# Fitting a minibinder to a MobA-like domain

A phenylalanine on a short helix, with a tyrosine one turn away, marks this site on a MobA-like NTP transferase domain-containing protein from Bacillales. All structures and binding outcomes here are computed, not measured.

Target sequence: MQDSKIVGIYLAAGKSSRMGENKLLLPLKNTTLGSLALNTALTTNLDHIVVVTKEEDPLDWLDYIFFTSLFVKRWTHVTCAEAKEGQAYSLRRGLQEVNAMKAEAALVFLADQPFVTVRIMNNLISRYRTILNEGRERDFVAASFKGIVRPPILFSRNMFPTLEKLEGDMGARKLIRKSFIGNGDTIEYEDERAFFDIDTREEYEQVKEGIPYK

Starting binder, 69 residues: SDDEQNAEDQREMDRLAAQADAVGAEIRRDPGQYRRLLRQIIRLFRRRNRLSLAGTRRGQNQRRREAAQ

Folding the sequences together gives this model.
Amino acid sequence: MQDSKIVGIYLAAGKSSRMGENKLLLPLKNTTLGSLALNTALTTNLDHIVVVTKEEDPLDWLDYIFFTSLFVKRWTHVTCAEAKEGQAYSLRRGLQEVNAMKAEAALVFLADQPFVTVRIMNNLISRYRTILNEGRERDFVAASFKGIVRPPILFSRNMFPTLEKLEGDMGARKLIRKSFIGNGDTIEYEDERAFFDIDTREEYEQVKEGIPYK
Amino acid sequence: SDDEQNAEDQREMDRLAAQADAVGAEIRRDPGQYRRLLRQIIRLFRRRNRLSLAGTRRGQNQRRREAAQ
């Protein structure tokens, strides 16, 4: 079972200070904002999930169920001391753990996208497993919305050295957008809600009240 | 042993989670009680991580000593 392992990297070390509180703790859909995408990921075909947070994260935004014997072995918590200096460092920390697990691929997804769906994540996983089973190679399989690559993004292990060299605010999607590096697939989606980022209080209030995104 | 402590800690985390689930089913009655239970769960979770790290360091030190012979 070691030769097809796909591990999620959940980037949950982003800034929340503009909201006056930790945005991951904000109530949304009968749980917390930070728990939604993680709960979704635990129902996908991912073999494991690495959750990356700031060093001093109290973890109190995690739903109690993640700590039960049913789920606690499905994910690993790691901290990134350099998280405030850019997303690249949180990604690097997650990749270090994924490498230690000998994963064949990593699916990167964000706490800022709480409405990502099982279908989107499983489609990326399925596309990549088909590529592997046919003996082919791809550097990535990425979601796309309105023609723009967005998380979640699945990276083949051959991309891990490149991703580990990223610095500053360079994220996984910026690498793909700026570069002709590698051979990748995209899957276009029309699901506005799944790709809505919650970065400000205004955005949170918009989705909590059900106001449609334009 | 570390394995026995980890198993005891997991049983306690599951017990606290069952209490948290009961409070969560009536979610707006006592959010403070939920948070207190969750903080206890997290303390146990962090203890488990420290015990796992200690076991790993002990194994690495043993391998280094054997390699030095």
């Amino acid at each position: 079972m070691q030769d097809s392992k796909i591990v999620g990297i959940y980037l949950a070390a982003g800034k929340s200070s503009r909201m006056g509180e930790n945005k991951l703790l904000l109530p949304l859909k009968n749980t917390t904002l930070g728990s939604l995408a993680l709960n979704t990921a635990l129902t996908t075909n991912l073999d494991h999930i690495v959750v990356v947070t700031k060093e001093e994260d109290p973890l109190d935004w995690l739903d109690y169920i993640f700590f039960t014997s049913l789920f606690v072995k499905r994910w690993t918590h790691v901290t990134c001391a350099e998280a405030k200096e850019g997303q690249a460092y949180s990604l690097r920390r997650g990749l270090q753990e994924v490498n230690a697990m000998k994963a064949e691929a990593a699916l990167v997804f964000l706490a800022d996208q709480p409405f990502v769906t099982v279908r989107i994540m499983n489609n990326l996983i399925s596309r990549y497993r088909t590529i592997l089973n046919e003996g082919r190679e791809r550097d990535f399989v990425a979601a796309s919305f309105k023609g723009i690559v967005r998380p979640p993004i699945l990276f083949s292990r051959n991309m891990f050295p490149t991703l580990e060299k990223l610095e500053g605010d360079m994220g996984a999607r910026k690498l793909i957008r700026k570069s002709f590096i590698g051979n990748g697939d995209t899957i276009e989606y029309e699901d506005e809600r799944a790709f809505f980022d919650i970065d400000t209080r205004e955005e949170y209030e918009q989705v909590k009240e059900g106001i449609p995104y334009k | 042993s570390d394995d026995e402590q980890n198993a005891e800690d997991q049983r306690e985390m599951d017990r606290l989670a069952a209490q948290a689930d009961a409070v969560g089913a009536e979610i707006r009655r006592d959010p403070g009680q939920y948070r207190r239970l969750l903080r206890q769960i997290i303390r146990l979770f962090r203890r488990r991580n420290r015990l796992s790290l200690a076991g790993t360091r002990r194994g690495q030190n043993q391998r280094r000593r054997e390699a030095a012979q």

Each mutant is made from, and compared with, the best design so far. Mutations always refer to the binder.

## 1. D14S + I42M

Problem: On binder helix 1, D14 hydrogen-bonds to target S69. On helix 2, I42 packs against target L59, D60 and F67. Is D14S + I42M worth pursuing?

Solution: No, predicted binding is far worse, and no reliable pose emerges. Serine may be too short for the hydrogen bonds, or flexible methionine may fit less snugly.

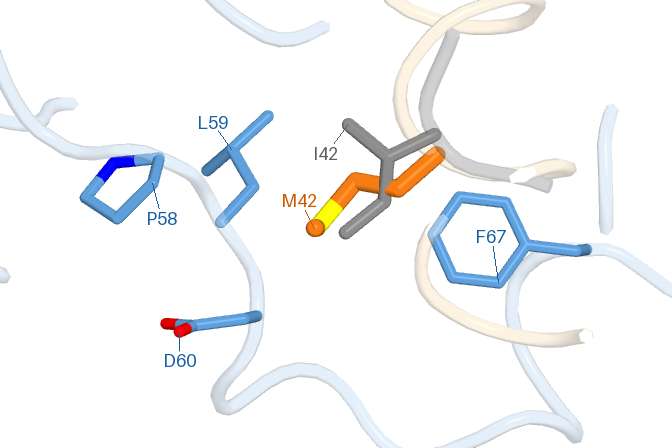
I42M near target L59, D60 and F67, with the old side chain gray, the new one orange and target residues blue. Only one of the repeated predictions is pictured each time, with dashes for its possible hydrogen bonds; the discussion ignores those that don't recur across predictions.

## 2. F45L + R46M

Problem: F45, on helix 2, contacts target L59, F67, V72, W75 and H77. R46 hydrogen-bonds to the backbone of target D57. Does F45L + R46M increase, decrease or preserve binding?

Solution: Predicted binding decreases greatly, without a dependable pose. Leucine probably underfills this largely hydrophobic patch, and methionine cannot donate arginine's hydrogen bond.

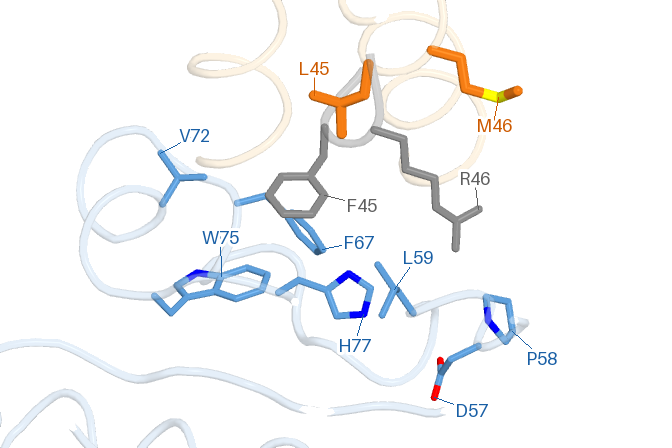
F45L + R46M laid onto the earlier pose, near target D57, F67 and W75.

## 3. R48K

Problem: R48, on helix 2, only grazes target V72. Should we worry about R48K?

Solution: No, predicted binding is about the same, and the starting design stays. Lysine makes no lasting contact, and helix 1 trades contacts as the pose shifts. The arginine probably contributes little.

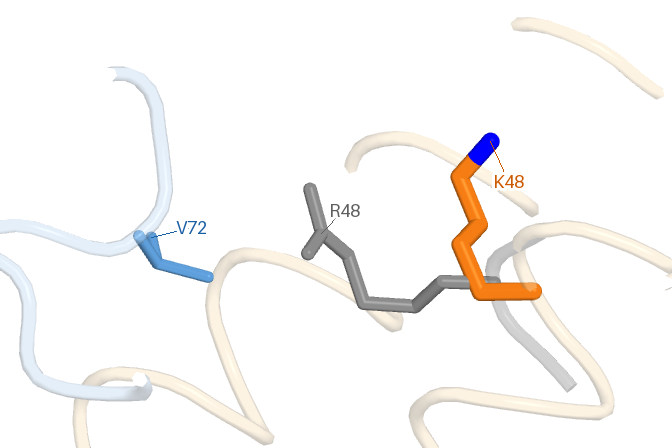
R48K beside target V72.

## 4. Q10E + I41A

Problem: Q10, on helix 1, hydrogen-bonds to the backbone of target F67 and touches S69. I41, on helix 2, packs against that phenylalanine. How would affinity compare with Q10E + I41A?

Solution: Predicted affinity is lower. Glutamate merely brushes target K73, while binder D14 trades its S69 hydrogen bonds for a K73 salt bridge. Alanine still reaches target F67 but presumably covers less of it.

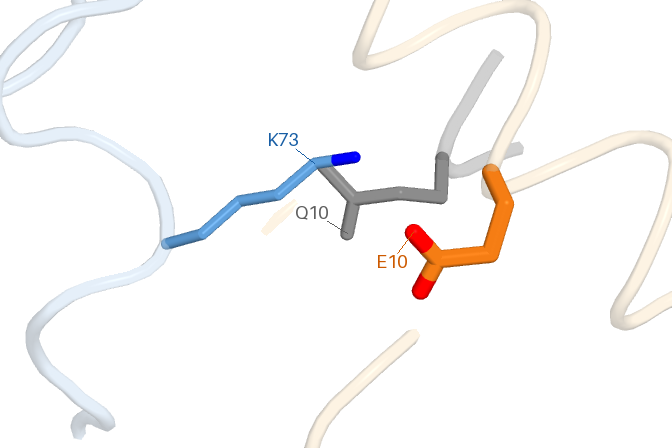
Q10E near target K73, with the old binder laid onto the new pose.

## 5. I42L + Q60R

Problem: I42 rests on target L59, D60 and F67, while binder Q60, farther along helix 2, has no steady contact. Is I42L + Q60R bad news?

Solution: No, predicted binding improves, and both mutations are carried forward. Leucine keeps the same partners and arginine finds none. The pose shifts, moving binder M13 onto target V72 and K73 and binder A17 onto S69. Neither mutation can be credited alone.

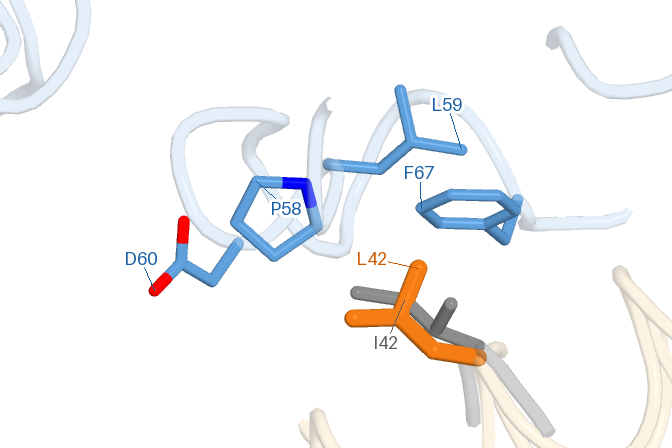
I42L near target L59, D60 and F67.

## 6. E8I + L42I

Problem: E8, on helix 1, lies away from the interface. L42 contacts target L59, D60 and F67. Is E8I + L42I worth pursuing?

Solution: No, predicted binding is worse. I42 keeps those partners and I8 has none, while helix 1 slips back toward its original contacts. The shift may matter, as may replacing a charged residue with a hydrophobic one.

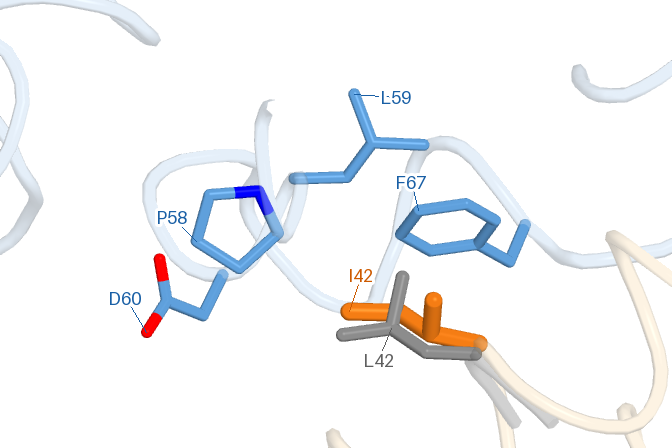
L42I near target L59, D60 and F67.

## 7. L42W

Problem: L42 fits against target L59, D60 and F67. Classify the effect of L42W on binding.

Solution: A large predicted decrease, with no credible pose. Tryptophan is probably too bulky for a space that accommodates leucine or isoleucine.

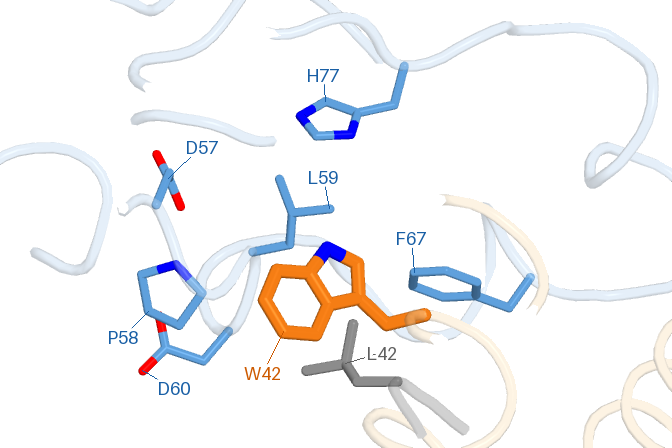
L42W among target P58, L59, D60 and F67.

## 8. L38V + F45W

Problem: On helix 2, L38 touches target D60 and Y64, and F45 touches L59, F67, W75 and H77. Is L38V + F45W cause for concern?

Solution: Yes, binding is predicted to worsen sharply. The shorter valine loses target Y64. Tryptophan keeps the phenylalanine's partners, but its larger ring may force the accompanying shift in pose.

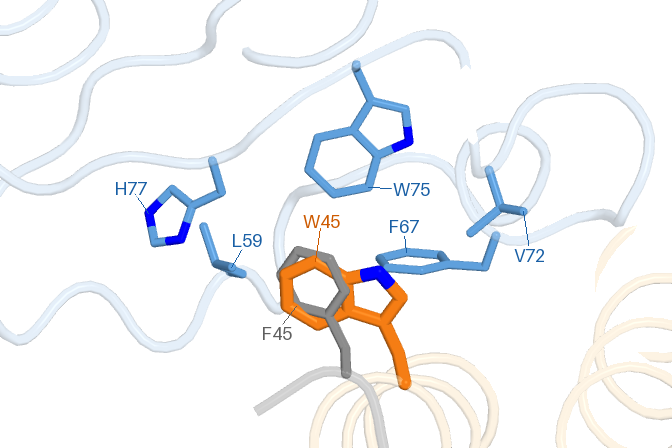
F45W against target L59, F67, W75 and H77.

## 9. L16R + F45H

Problem: L16, on helix 1, and F45 both pack on target F67, and F45 also meets L59, W75 and H77. Imagine making L16R + F45H. How does affinity compare?

Solution: Predicted affinity is far lower, and the pose is uncertain. Both mutations bring polar groups to a hydrophobic surface, where burying them is probably costly.

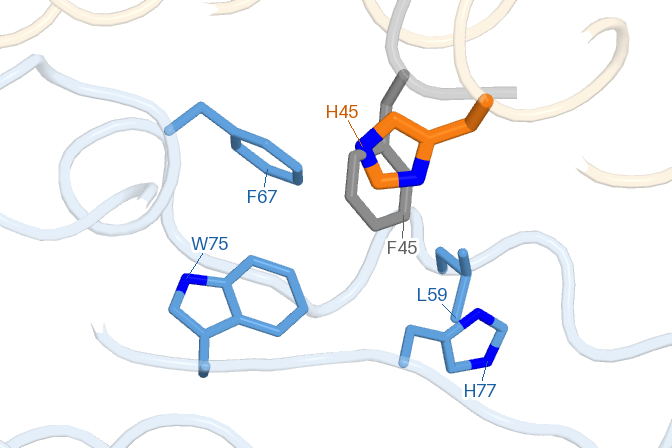
F45H laid onto the earlier pose, near target L59, F67, W75 and H77.

## 10. A17H + L38I

Problem: A17, on helix 1, sits against target S69, and L38 against target D60 and Y64. Is A17H + L38I bad news?

Solution: Yes, predicted binding suffers badly, leaving no trustworthy pose. Histidine may crowd a close approach, or isoleucine's branch near the backbone may spoil the packing.

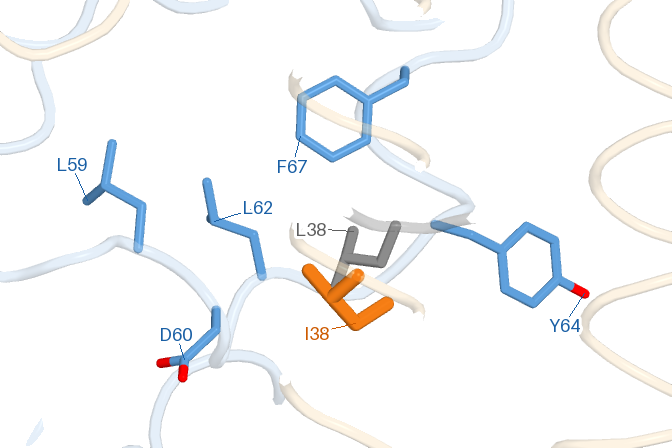
L38I near target D60, Y64 and F67.

## 11. M13F + A17L

Problem: On helix 1, M13 contacts target V72 and K73, and A17 contacts S69. Is M13F + A17L worth pursuing?

Solution: No, predicted binding is much worse. F13 lands on target F67 and L17 on Y64, and binder D21 loses its hydrogen bond to the S69 backbone. The added bulk seems to displace helix 1.

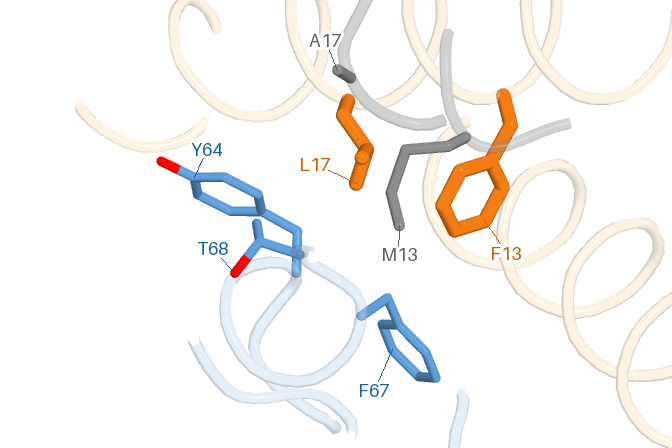
M13F + A17L near target Y64, F67 and T68, with the old binder laid onto the new pose.

## 12. M13V + I41R

Problem: M13 leans on target V72 and K73, and I41 on target F67. Does M13V + I41R increase, decrease or preserve binding?

Solution: Predicted binding falls steeply, with no convincing pose. Arginine puts a charge where a hydrophobic side chain covered the ring, a plausible cause, though valine also shortens the reach of position 13 and favors helices less.

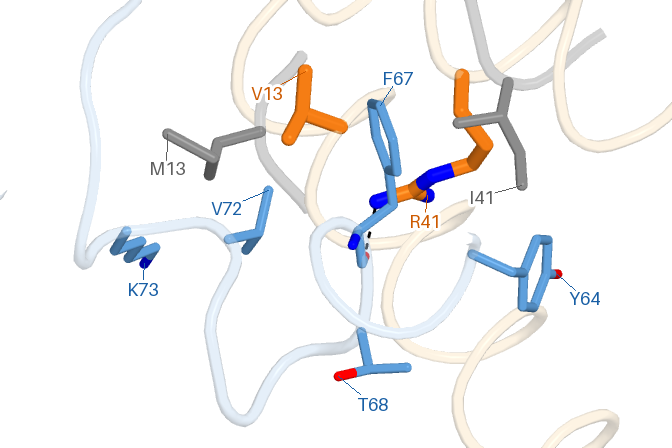
M13V + I41R near target F67, V72 and K73.

## 13. R15E + L42I

Problem: R15, on helix 1, has no stable target contact. L42 packs on target L59, D60 and F67. Should we worry about R15E + L42I?

Solution: No, predicted binding is far better, and both mutations are carried forward. I42 keeps the same partners and E15 has none. Binder R28 gains a hydrogen bond to target Y64, L38 reaches target F67, and D21 packs on target S69.

L42I also appears in mutant 6, with the opposite outcome, so its companion mutation matters. Reversing the charge at position 15 may help position helix 1, but it is never tested alone.

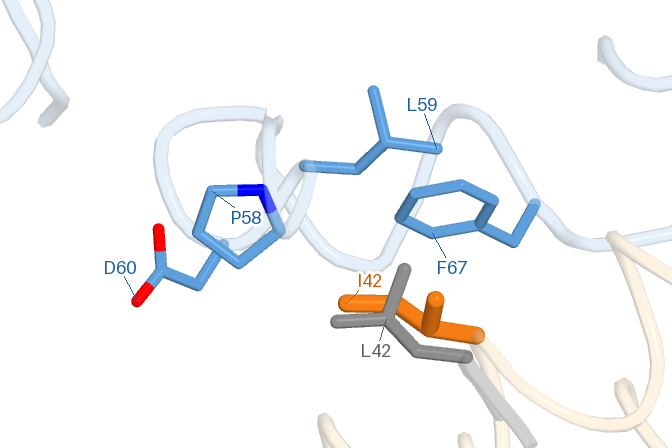
L42I beside target P58, L59, D60 and F67.

## 14. I27M

Problem: I27, on helix 1, packs against target Y64. How would affinity compare if I27M were the only change?

Solution: Predicted affinity is much lower. Methionine holds no steady contact, and binder R28 loses its hydrogen bond to Y64. The stiffer, branched isoleucine probably braces this part of the interface.

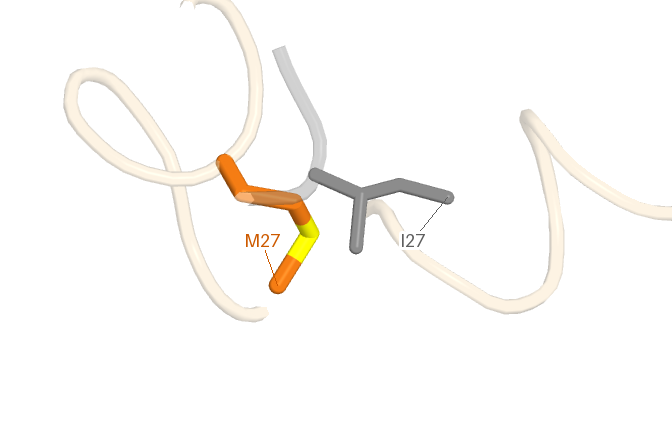
I27M, with the old binder laid onto the new pose and no target residue close enough to draw.

## 15. L38A + R46M

Problem: L38 spans target D60, Y64 and F67. R46 hydrogen-bonds to the backbone of target D57 and P58 and touches L59. Is L38A + R46M bad news?

Solution: Yes, predicted binding drops sharply. Alanine keeps only Y64, and methionine packs on P58 and L59 without hydrogen bonds. As the pose shifts, binder R28 and Y34 lose their bonds to Y64. Lost packing and lost polar anchors probably both count.

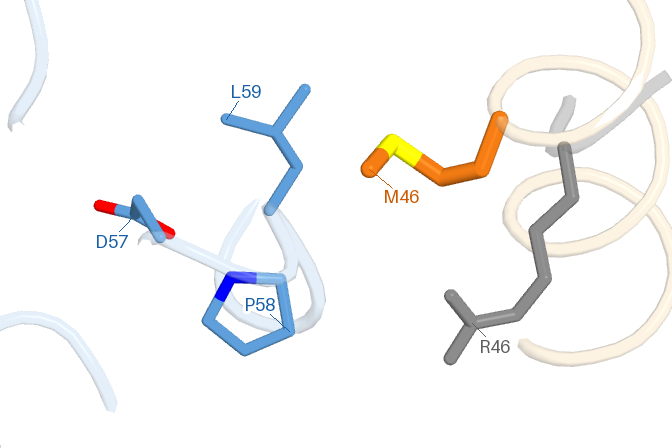
R46M near target D57, P58 and L59, with the old binder laid onto the new pose.

## 16. F45V + L53D

Problem: On helix 2, F45 covers target L59, F67, V72, W75 and H77, and L53 rests on target T76. Is F45V + L53D worth pursuing?

Solution: No, predicted binding is far worse, and no pose is well supported. Valine likely leaves a gap, while aspartate replaces a nonpolar contact with a charge.

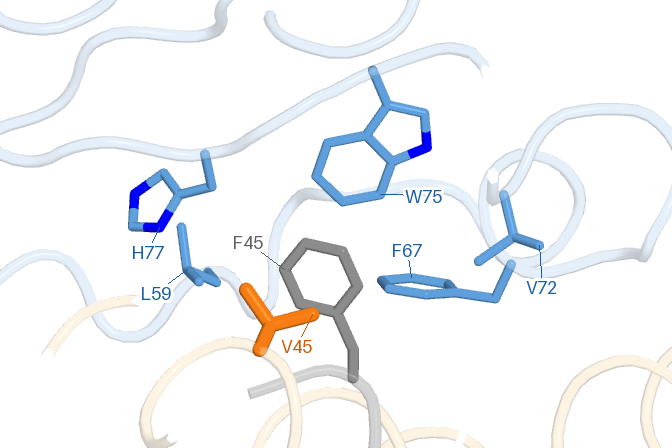
F45V facing target L59, F67, V72, W75 and H77.

## 17. E12R + A25E

Problem: Neither E12 nor A25, both on helix 1, steadily touches the target. Classify the effect of E12R + A25E on binding.

Solution: A large predicted decrease. R12 makes no contact. E25 gains a hydrogen bond to target Y64, but the pose shifts, binder I27 and R28 lose that tyrosine, and binder N49 loses its bond to the target H77 backbone. The new bond may come at the expense of a better arrangement.

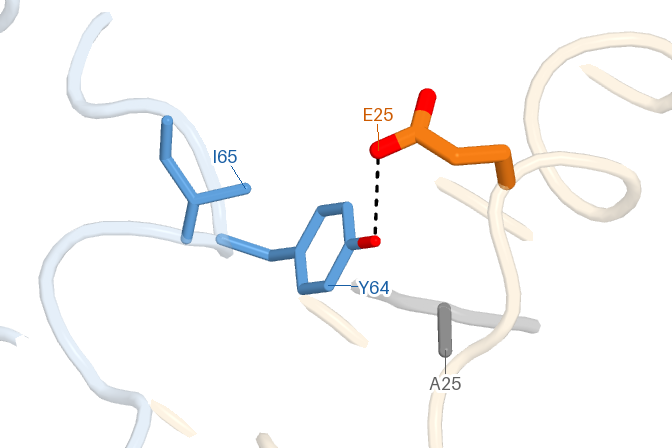
A25E near target Y64 and I65, with the old binder laid onto the new pose.

## 18. R48Y

Problem: R48 now packs on target V72. Is R48Y cause for concern?

Solution: No, binding is predicted to improve, and the mutation is kept. Tyrosine stays on V72, while binder A17 gains target S69, L53 gains target E97, and R46 loses its packing on target L59. A broad ring probably covers the valine better than the slender, charged arginine or lysine.

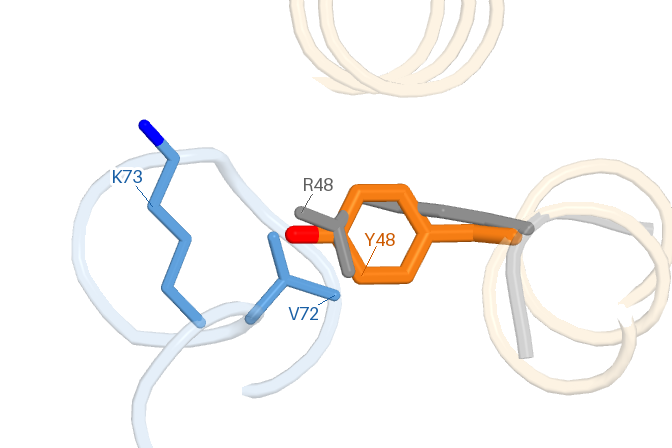
R48Y beside target V72 and K73.

## What this target wants

The best design overall is mutant 18, which differs from the start by R15E + R48Y + Q60R. Its modelled interface is confident, and its predicted binding is far better.

Final sequence: SDDEQNAEDQREMDELAAQADAVGAEIRRDPGQYRRLLRQIIRLFRRYNRLSLAGTRRGRNQRRREAAQ

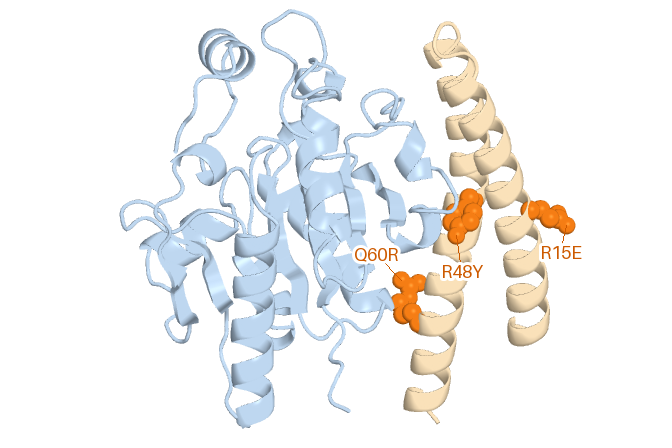
The final complex, with the target pale blue, the binder pale orange and side chains that differ from the start as orange spheres.

The predictions favor a hydrophobic face on helix 2 around target F67: leucine at binder position 38, isoleucine at 41, isoleucine or leucine at 42, and phenylalanine at 45, with tyrosine at 48 covering target V72. Every replacement at 38, 41 or 45 fares worse, although each comes with a second mutation.

Around this core, the favored design holds target Y64 with binder I27, R28 and Y34, and target S69 with binder D21 and the small A17. Binder R35 forms a salt bridge with target D60, R46 bonds to the backbone of target D57 and P58, and N49 to that of H77. Farther along, binder L53 packs on target T76 and E97, and R60 on target A100. E15 is worth keeping despite making no contact.

The predictions argue against tryptophan at 42, methionine at 27 and, less directly, bulk at 17, loss of the arginine at 46, and charged or undersized side chains in the hydrophobic core.